A three-helix minibinder against a MarR family regulator

The starting design is an 85-residue minibinder that lays its second and third helices against a MarR family transcriptional regulator from Pseudomonadota. All structures and binding outcomes here are predictions from modeled complexes, and none has been measured.

Target sequence: MTRAQWAILIWLERQPGISQKELSEILEVEPITVARLIDRLEARGMVERRPDPRDRRIWRLHLLPPARDVLLEIDDHRADMTRIVTEGIDENSIEIMTEALMRMKATLTQEAHTSRRGPDPIVTETREAV

Starting binder: SLEEEARALIERYAAEGERVAEEAARRLGPEEREKFREFFRLVKRKLEELVEEAGPRVSDMMVFMIQEFFKDLLFEARRYIRRNS

Modelled complex:
């Protein structure tokens, strides 16, 4: 599974039923790129497309049960990363960033349904070569 | 390698941290520049140590988590600057 696919799963957890168009706007990637990633996730049984009942040109995206295990793993890694980085930094010596770090430690379990900015946009479409 | 990618990612986001420090200096006062720089240097060092300890065990998940951690950190730092300027 790719980093772009993990990013999509995170967004779908936060906003179940988000449209493919809305997702492409949030990720700042071309719609065809999102469609291809959704095809792969659908083939893995992680996501399904449902037509919007009011406009069948709109695909609404929903997580399927197998995605839950992947999202739990992601949440565990995220919590570990935050703990490791913040544990080694004394917030009293860097007062300005104390609030930012405390919010990051607290928000990992609270990010569902917030307007918090999501995972990195899919950058592989814009790379020339490396 | 994933190690090289993680190190490059850390360097790229550290450069973003320098731009945030300059924004803090402009909007909050020039004394804020070094406070933000010191913070981002500590985070950079911590993530570099994490990558070094993992070595060949650096995974795509670890690279993704480093990326997401920096994005969240930069977002919160910019939010802090807006709210206090």
């Amino acid at each position: 599974m790719t980093r772009a696919q993990w990013a999509i799963l995170i967004w779908l957890e936060r906003q179940p039923g988000i449209s493919q168009k809305e997702l492409s706007e949030i990720l700042e990637v071309e719609p065809i790129t999102v469609a291809r990633l959704i095809d792969r996730l659908e083939a893995r049984g992680m996501v399904e497309r449902r037509p919007d009942p009011r406009d069948r040109r709109i695909w609404r995206l929903h997580l399927l049960p197998p995605a839950r295990d992947v999202l739990l793993e992601i949440d565990d890694h995220r919590a570990d990363m935050t703990r490791i980085v913040t544990e080694g930094i004394d917030e009293n010596s860097i007062e300005i960033m104390t609030e930012a770090l405390m919010r990051m430690k607290a928000t990992l379990t609270q990010e569902a349904h917030t307007s918090r900015r999501g995972p990195d946009p899919i950058v592989t479409e814009t790379r020339e070569a490396v | 390698s994933l190690e090289e990618e993680a190190r490059a990612l850390i360097e790229r986001y550290a450069a973003e941290g320098e731009r945030v420090a300059e924004e803090a200096a402009r909007r909050l006062g020039p004394e804020e520049r070094e406070k933000f720089r010191e913070f981002f240097r500590l985070v950079k060092r911590k993530l570099e140590e994490l990558v070094e300890e993992a070595g060949p065990r650096v995974s795509d998940m670890m690279v993704f988590m480093i990326q997401e951690f920096f994005k969240d950190l930069l977002f919160e730092a910019r939010r802090y600057i807006r709210r206090n300027s």

The binder's second helix runs along a hydrophobic stretch of the target from V85 to L101. Its third helix reaches from the target's R3 and W6, past M81, to M104. Each mutant is compared with the reference, the best design so far, which is initially this one. Mutations are always in the binder.

We begin with Y to F at position 13, where the tyrosine only grazes the target's D120. Carrying this mutation, the design is predicted to bind about as well as the reference, which stays in place. F13 has no lasting contact, so the hydroxyl seems to have contributed little.

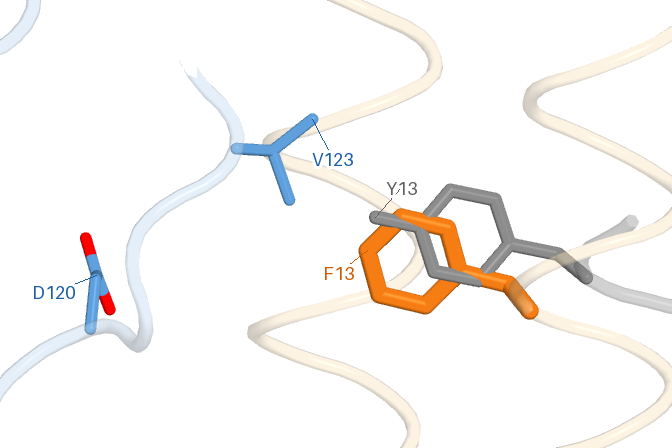
Y to F at position 13 near the target's D120 and V123, with the old side chain in gray, the new one in orange and target residues in blue. Throughout, dashed lines are the polar contacts of just the one model drawn; a bond that most other predictions lack is treated as absent in the text.

The next mutant combines L to V at position 42, K to M at 71 and L to Q at 73. L42 rests on the target's I89 and L73 on its M104, while K71 lies against P119 and D120 and hydrogen bonds to the G118 backbone. Due to these mutations, the predicted interaction is undermined. V42 still reaches I89, but M71 loses the hydrogen bond and Q73 hardly meets M104. A polar glutamine may suit that methionine poorly, though the blame cannot be divided.

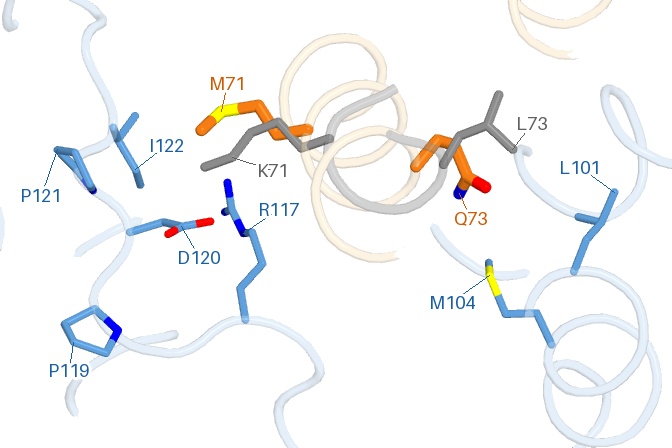
K to M at position 71 and L to Q at 73, with the target's L101, M104 and P119 to I122.

Now take F to Y at position 69, whose ring sits against the target's M81, T82, V85 and M104. Predicted binding after this mutation is stronger, and the mutant becomes the reference. Tyrosine keeps those contacts and adds hydrogen bonds to both the side chain and backbone of T82. The likely advantage is that its hydroxyl finds a polar partner without costing the ring its packing.

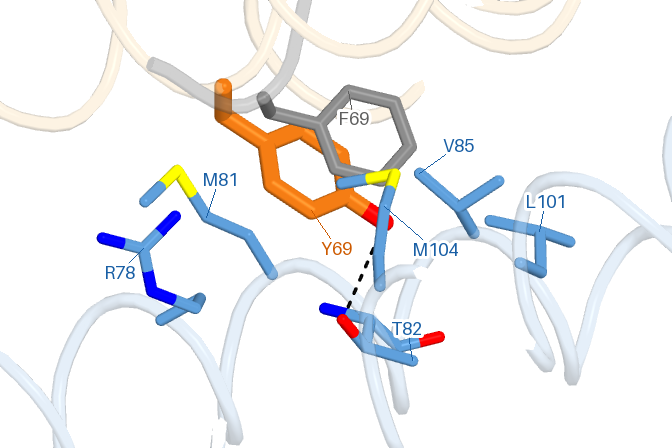
F to Y at position 69, among the target's M81, T82, V85 and M104.

M to F at position 61 replaces a methionine lying on the target's W6, E73, I74 and H77. This variant shows reduced binding in the model and is set aside. F61 touches the same residues, and the small changes elsewhere offer no clear explanation.

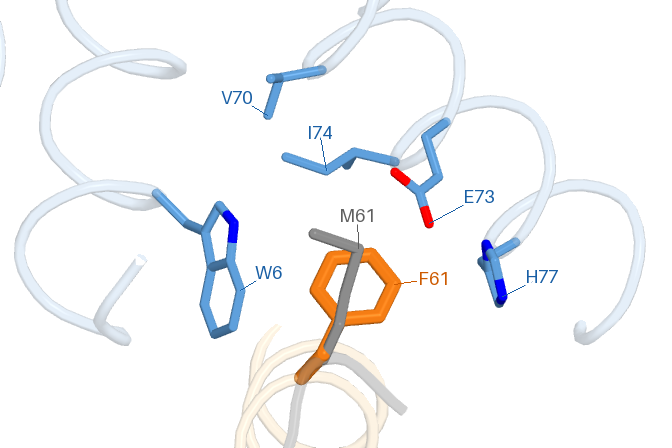
M to F at position 61, beside the target's W6, E73, I74 and H77.

F to T at position 64 alters a residue that covers the target's R3, W6, A7 and I10. Where this mutation is made, predicted affinity falls sharply. The model cannot place the binder with confidence, so the new contacts are unknown. A small polar threonine presumably cannot cover the surface that the ring did.

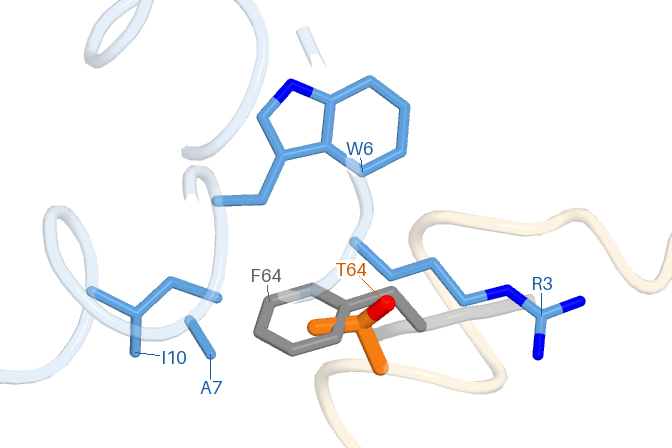
F to T at position 64, with the target's R3, W6, A7 and I10.

With F to Y at position 70, the original residue has no regular contact with the target. In the predictions, this mutant underperforms the reference. Y70 makes no contact either, but the binder's Y69 loses its side-chain hydrogen bond to the target's T82, and A77 leaves the target's M97. The hydroxyl may act indirectly, by disturbing the binder's own packing.

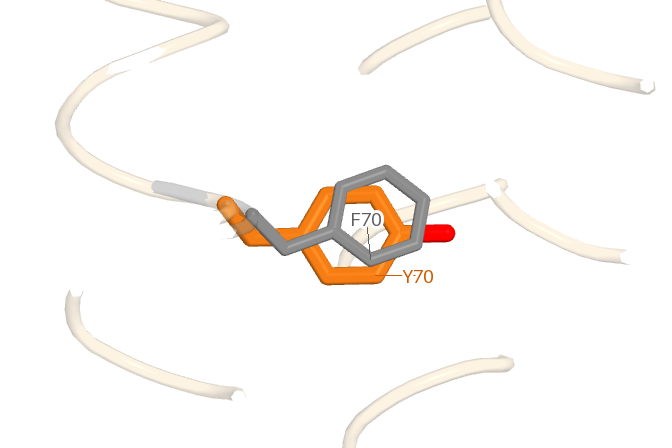
F to Y at position 70, with no target residue near enough to draw.

Next is K to H at position 71, where the lysine now just brushes the target's D120. Carrying histidine, the design is expected to be a much weaker binder. H71 makes no stable contact, Y69 again loses that bond to T82, and the binder's D72 comes off the target's M104. So faint an original contact does not readily explain so large a drop.

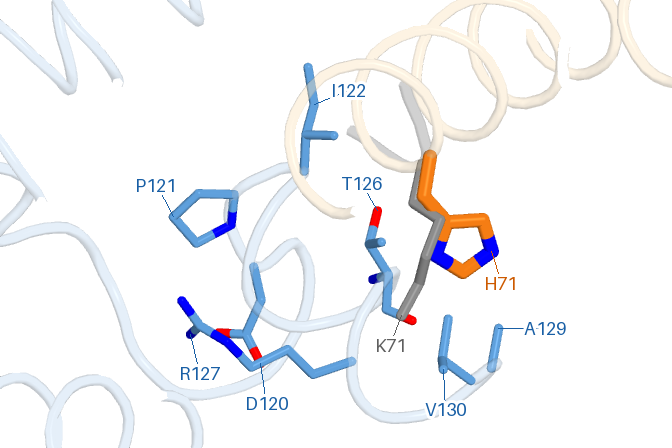
K to H at position 71, near the target's D120, P121, I122 and A129.

M to F at position 61 returns, joined by M to E at 62 and Q to E at 67. M61 sits in the target's W6, E73, I74 and H77 patch, M62 skims H77, and Q67 has no consistent partner. Due to this combination, the modeled interaction is reinforced, and all three mutations enter the reference. F61 keeps the same neighbors and neither glutamate settles on the target, but the binder's D72 gains a salt bridge to the target's R14. Since F61 alone did worse, the gain seems to need one or both glutamates, perhaps because negative charge suits this arginine-rich target.

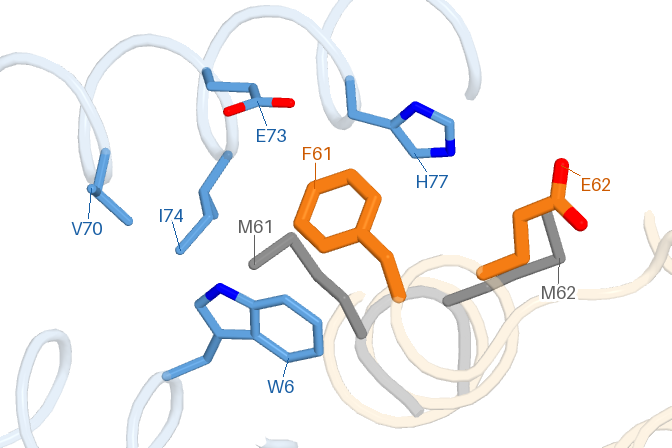
M to F at position 61 and M to E at 62, with the target's W6, E73, I74 and H77.

A to G at position 25 falls in the first helix, where the alanine is clear of the target. Binding after this mutation is predicted to be stronger, so G25 is carried forward. Glycine makes no contact itself, but the binder's E32 and K35 now meet the target's I96, and F36 meets M97. Added flexibility may let the second helix settle differently.

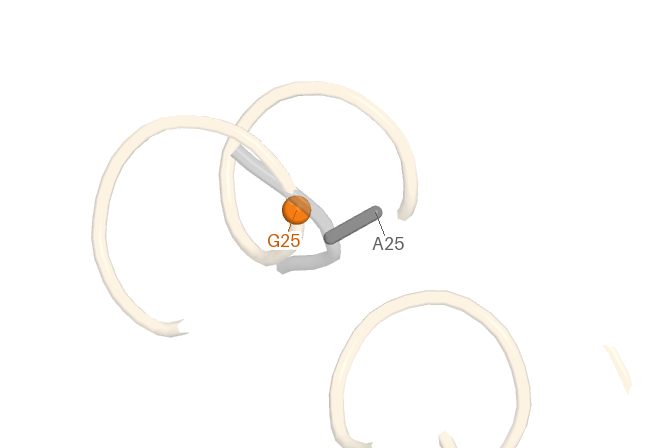
A to G at position 25, with no target residue within drawing range.

Another mutant brings together E to V at position 32, L to V at 50 and R to D at 79. E32 leans on the target's I96, L50 lightly touches I84, and R79 sits near the similarly charged R103. This variant shows reduced computed binding. Both valines pack on the target and D79 forms a salt bridge with R103, yet the binder's K46 loses its hydrogen bond to the target's E87 backbone and I66 leaves the target's M81. Those losses may outweigh the attractive new charge pair.

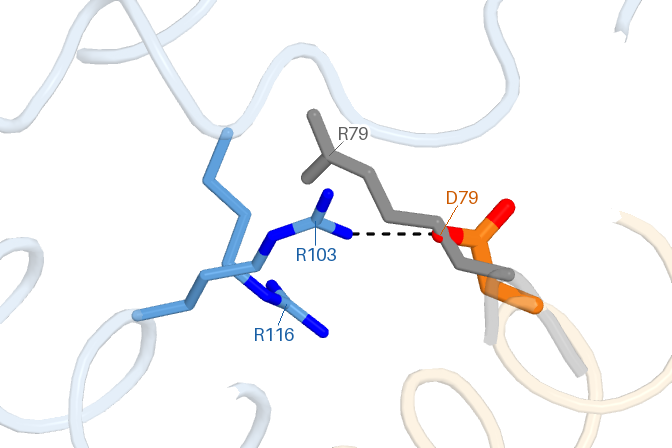
R to D at position 79, with the target's R103 and R116.

Then come R to A at position 12, L to M at 42 and Y to K at 69. R12 grazes the target's A129, L42 rests on I89, and Y69 spans R78, M81, T82 and M104. Where these mutations are made, expected affinity drops steeply. The binder shifts, with A12 out of contact and M42 still on I89. K69 hydrogen bonds to T82 but packs only against M81. Losing the ring is a plausible cause, though it is not isolated here.

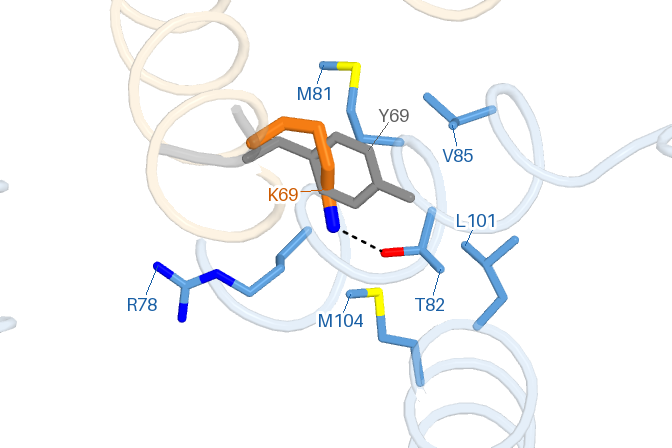
Y to K at position 69, among the target's R78, M81, T82 and M104.

L to T at position 73 changes a leucine that lies against the target's M104. The mutant falls far short of the reference in predicted binding. T73 still touches M104, but the binder's E38 and K46 lose their hydrogen bonds to the target's S93 and E87. Together with the earlier glutamine mutant, this suggests that leucine's hydrophobic bulk helps seat the helices.

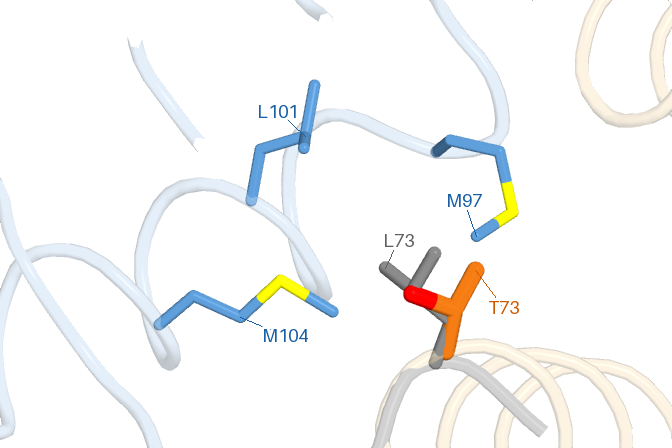
L to T at position 73, near the target's M97, L101 and M104.

Consider E to G at position 38, D to Q at 60 and E to V at 68. E38 hydrogen bonds to the target's S93, D60 pairs with R3 and touches W6, and E68 lies on I10. Carrying all three, the design is predicted to bind more weakly than the reference. G38 gives up S93, Q60 trades the salt bridge for a hydrogen bond, and V68 stays on I10. The loss of acidic groups may be responsible, but no single mutation can be blamed.

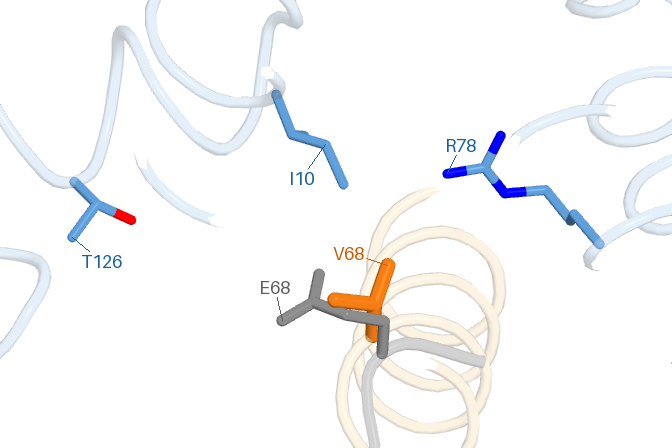
E to V at position 68, with the target's I10, R78 and T126.

A further mutant has F to I at position 64, A to S at 77 and R to P at 79. F64 covers the target's R3, W6, A7, I10 and V130, A77 touches M97, and R79 is near R103. Due to these mutations, the predicted interaction is badly undermined. No reliable placement emerges. Removing the ring at 64 echoes the threonine result, but proline could also disrupt the third helix.

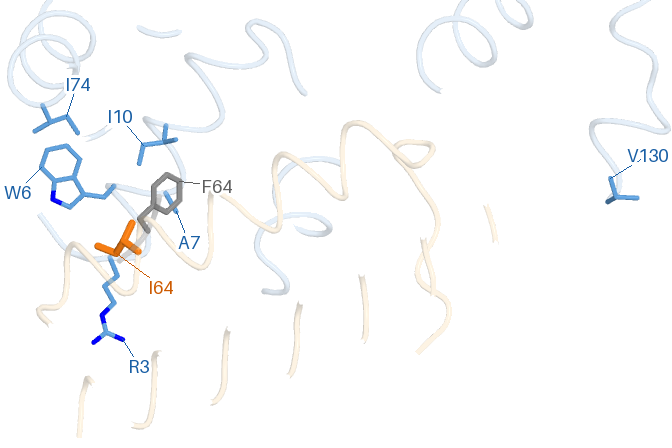
F to I at position 64, with the target's R3, W6, A7 and I10.

E to R at position 5 comes with K to E at 71 and A to S at 77. E5 forms a salt bridge with the target's R3, K71 brushes A129, and A77 sits on M97. Modeled binding after these mutations is much weaker. R5 puts positive charge beside R3, and neither E71 nor S77 holds a contact. The binder's D60 loses its bridge to R3, although E67 gains one. Repulsion may contribute, but position 71 was already sensitive on its own.

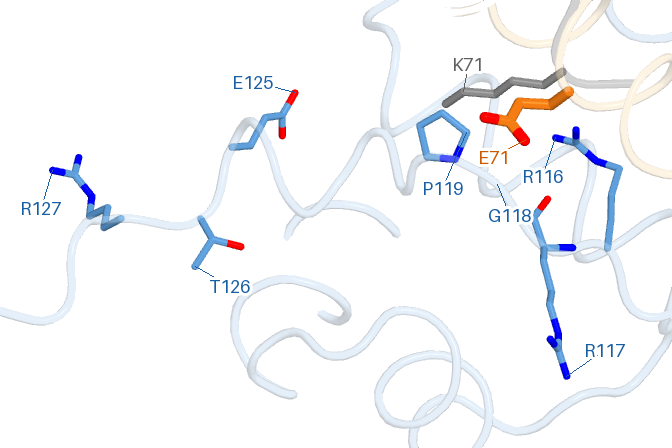
K to E at position 71, near the target's R116, R117 and R127.

F to M at position 39 replaces a ring set against the target's I94 and M97. This variant shows greatly reduced binding in the prediction. The binder moves, M39 meets M97, T98 and L101 but not I94, and the binder's F36 and E38 come off the target's M97 and S93, respectively. The rigid ring probably positions the second helix better than a flexible methionine can.

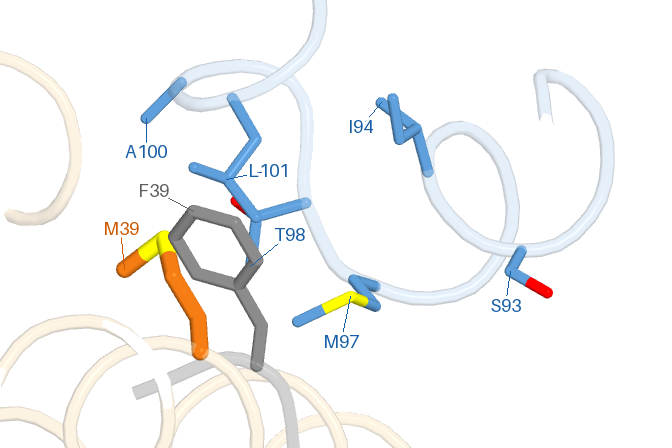
F to M at position 39, among the target's I94, M97, T98 and L101.

The best design therefore carries G25, F61, E62, E67 and Y69. It is predicted to bind far better than the start, with a confidently modeled interface.

Final binder: SLEEEARALIERYAAEGERVAEEAGRRLGPEEREKFREFFRLVKRKLEELVEEAGPRVSDFEVFMIEEYFKDLLFEARRYIRRNS

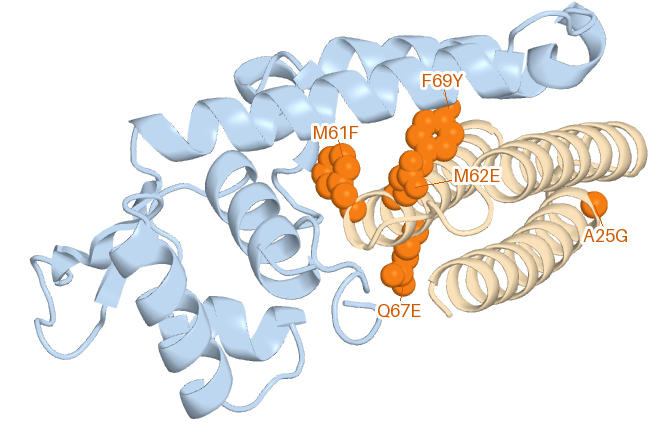
The final complex, with the target in pale blue, the binder in pale orange and the side chains that differ from the start as orange spheres.

For this target, the predictions favor phenylalanine at binder position 64 over the target's W6 and I10, phenylalanine at 39 against I94 and M97, and leucine at 73 on M104. Position 69 does best with tyrosine, which packs on M81 while hydrogen bonding to T82. Around this core, the best design sets acidic residues at 5, 60, 72 and 76 against the target's R3, R14, R78 and R103, and a glutamate at 38 against S93, although none was tested alone. Phenylalanine at 61 is favored only alongside the glutamates at 62 and 67.

The predictions argue against smaller or more polar residues at 64 and 73, and against giving up the rings at 39 and 69. They also favor G25, F70 and K71, which matter despite having little or no contact with the target.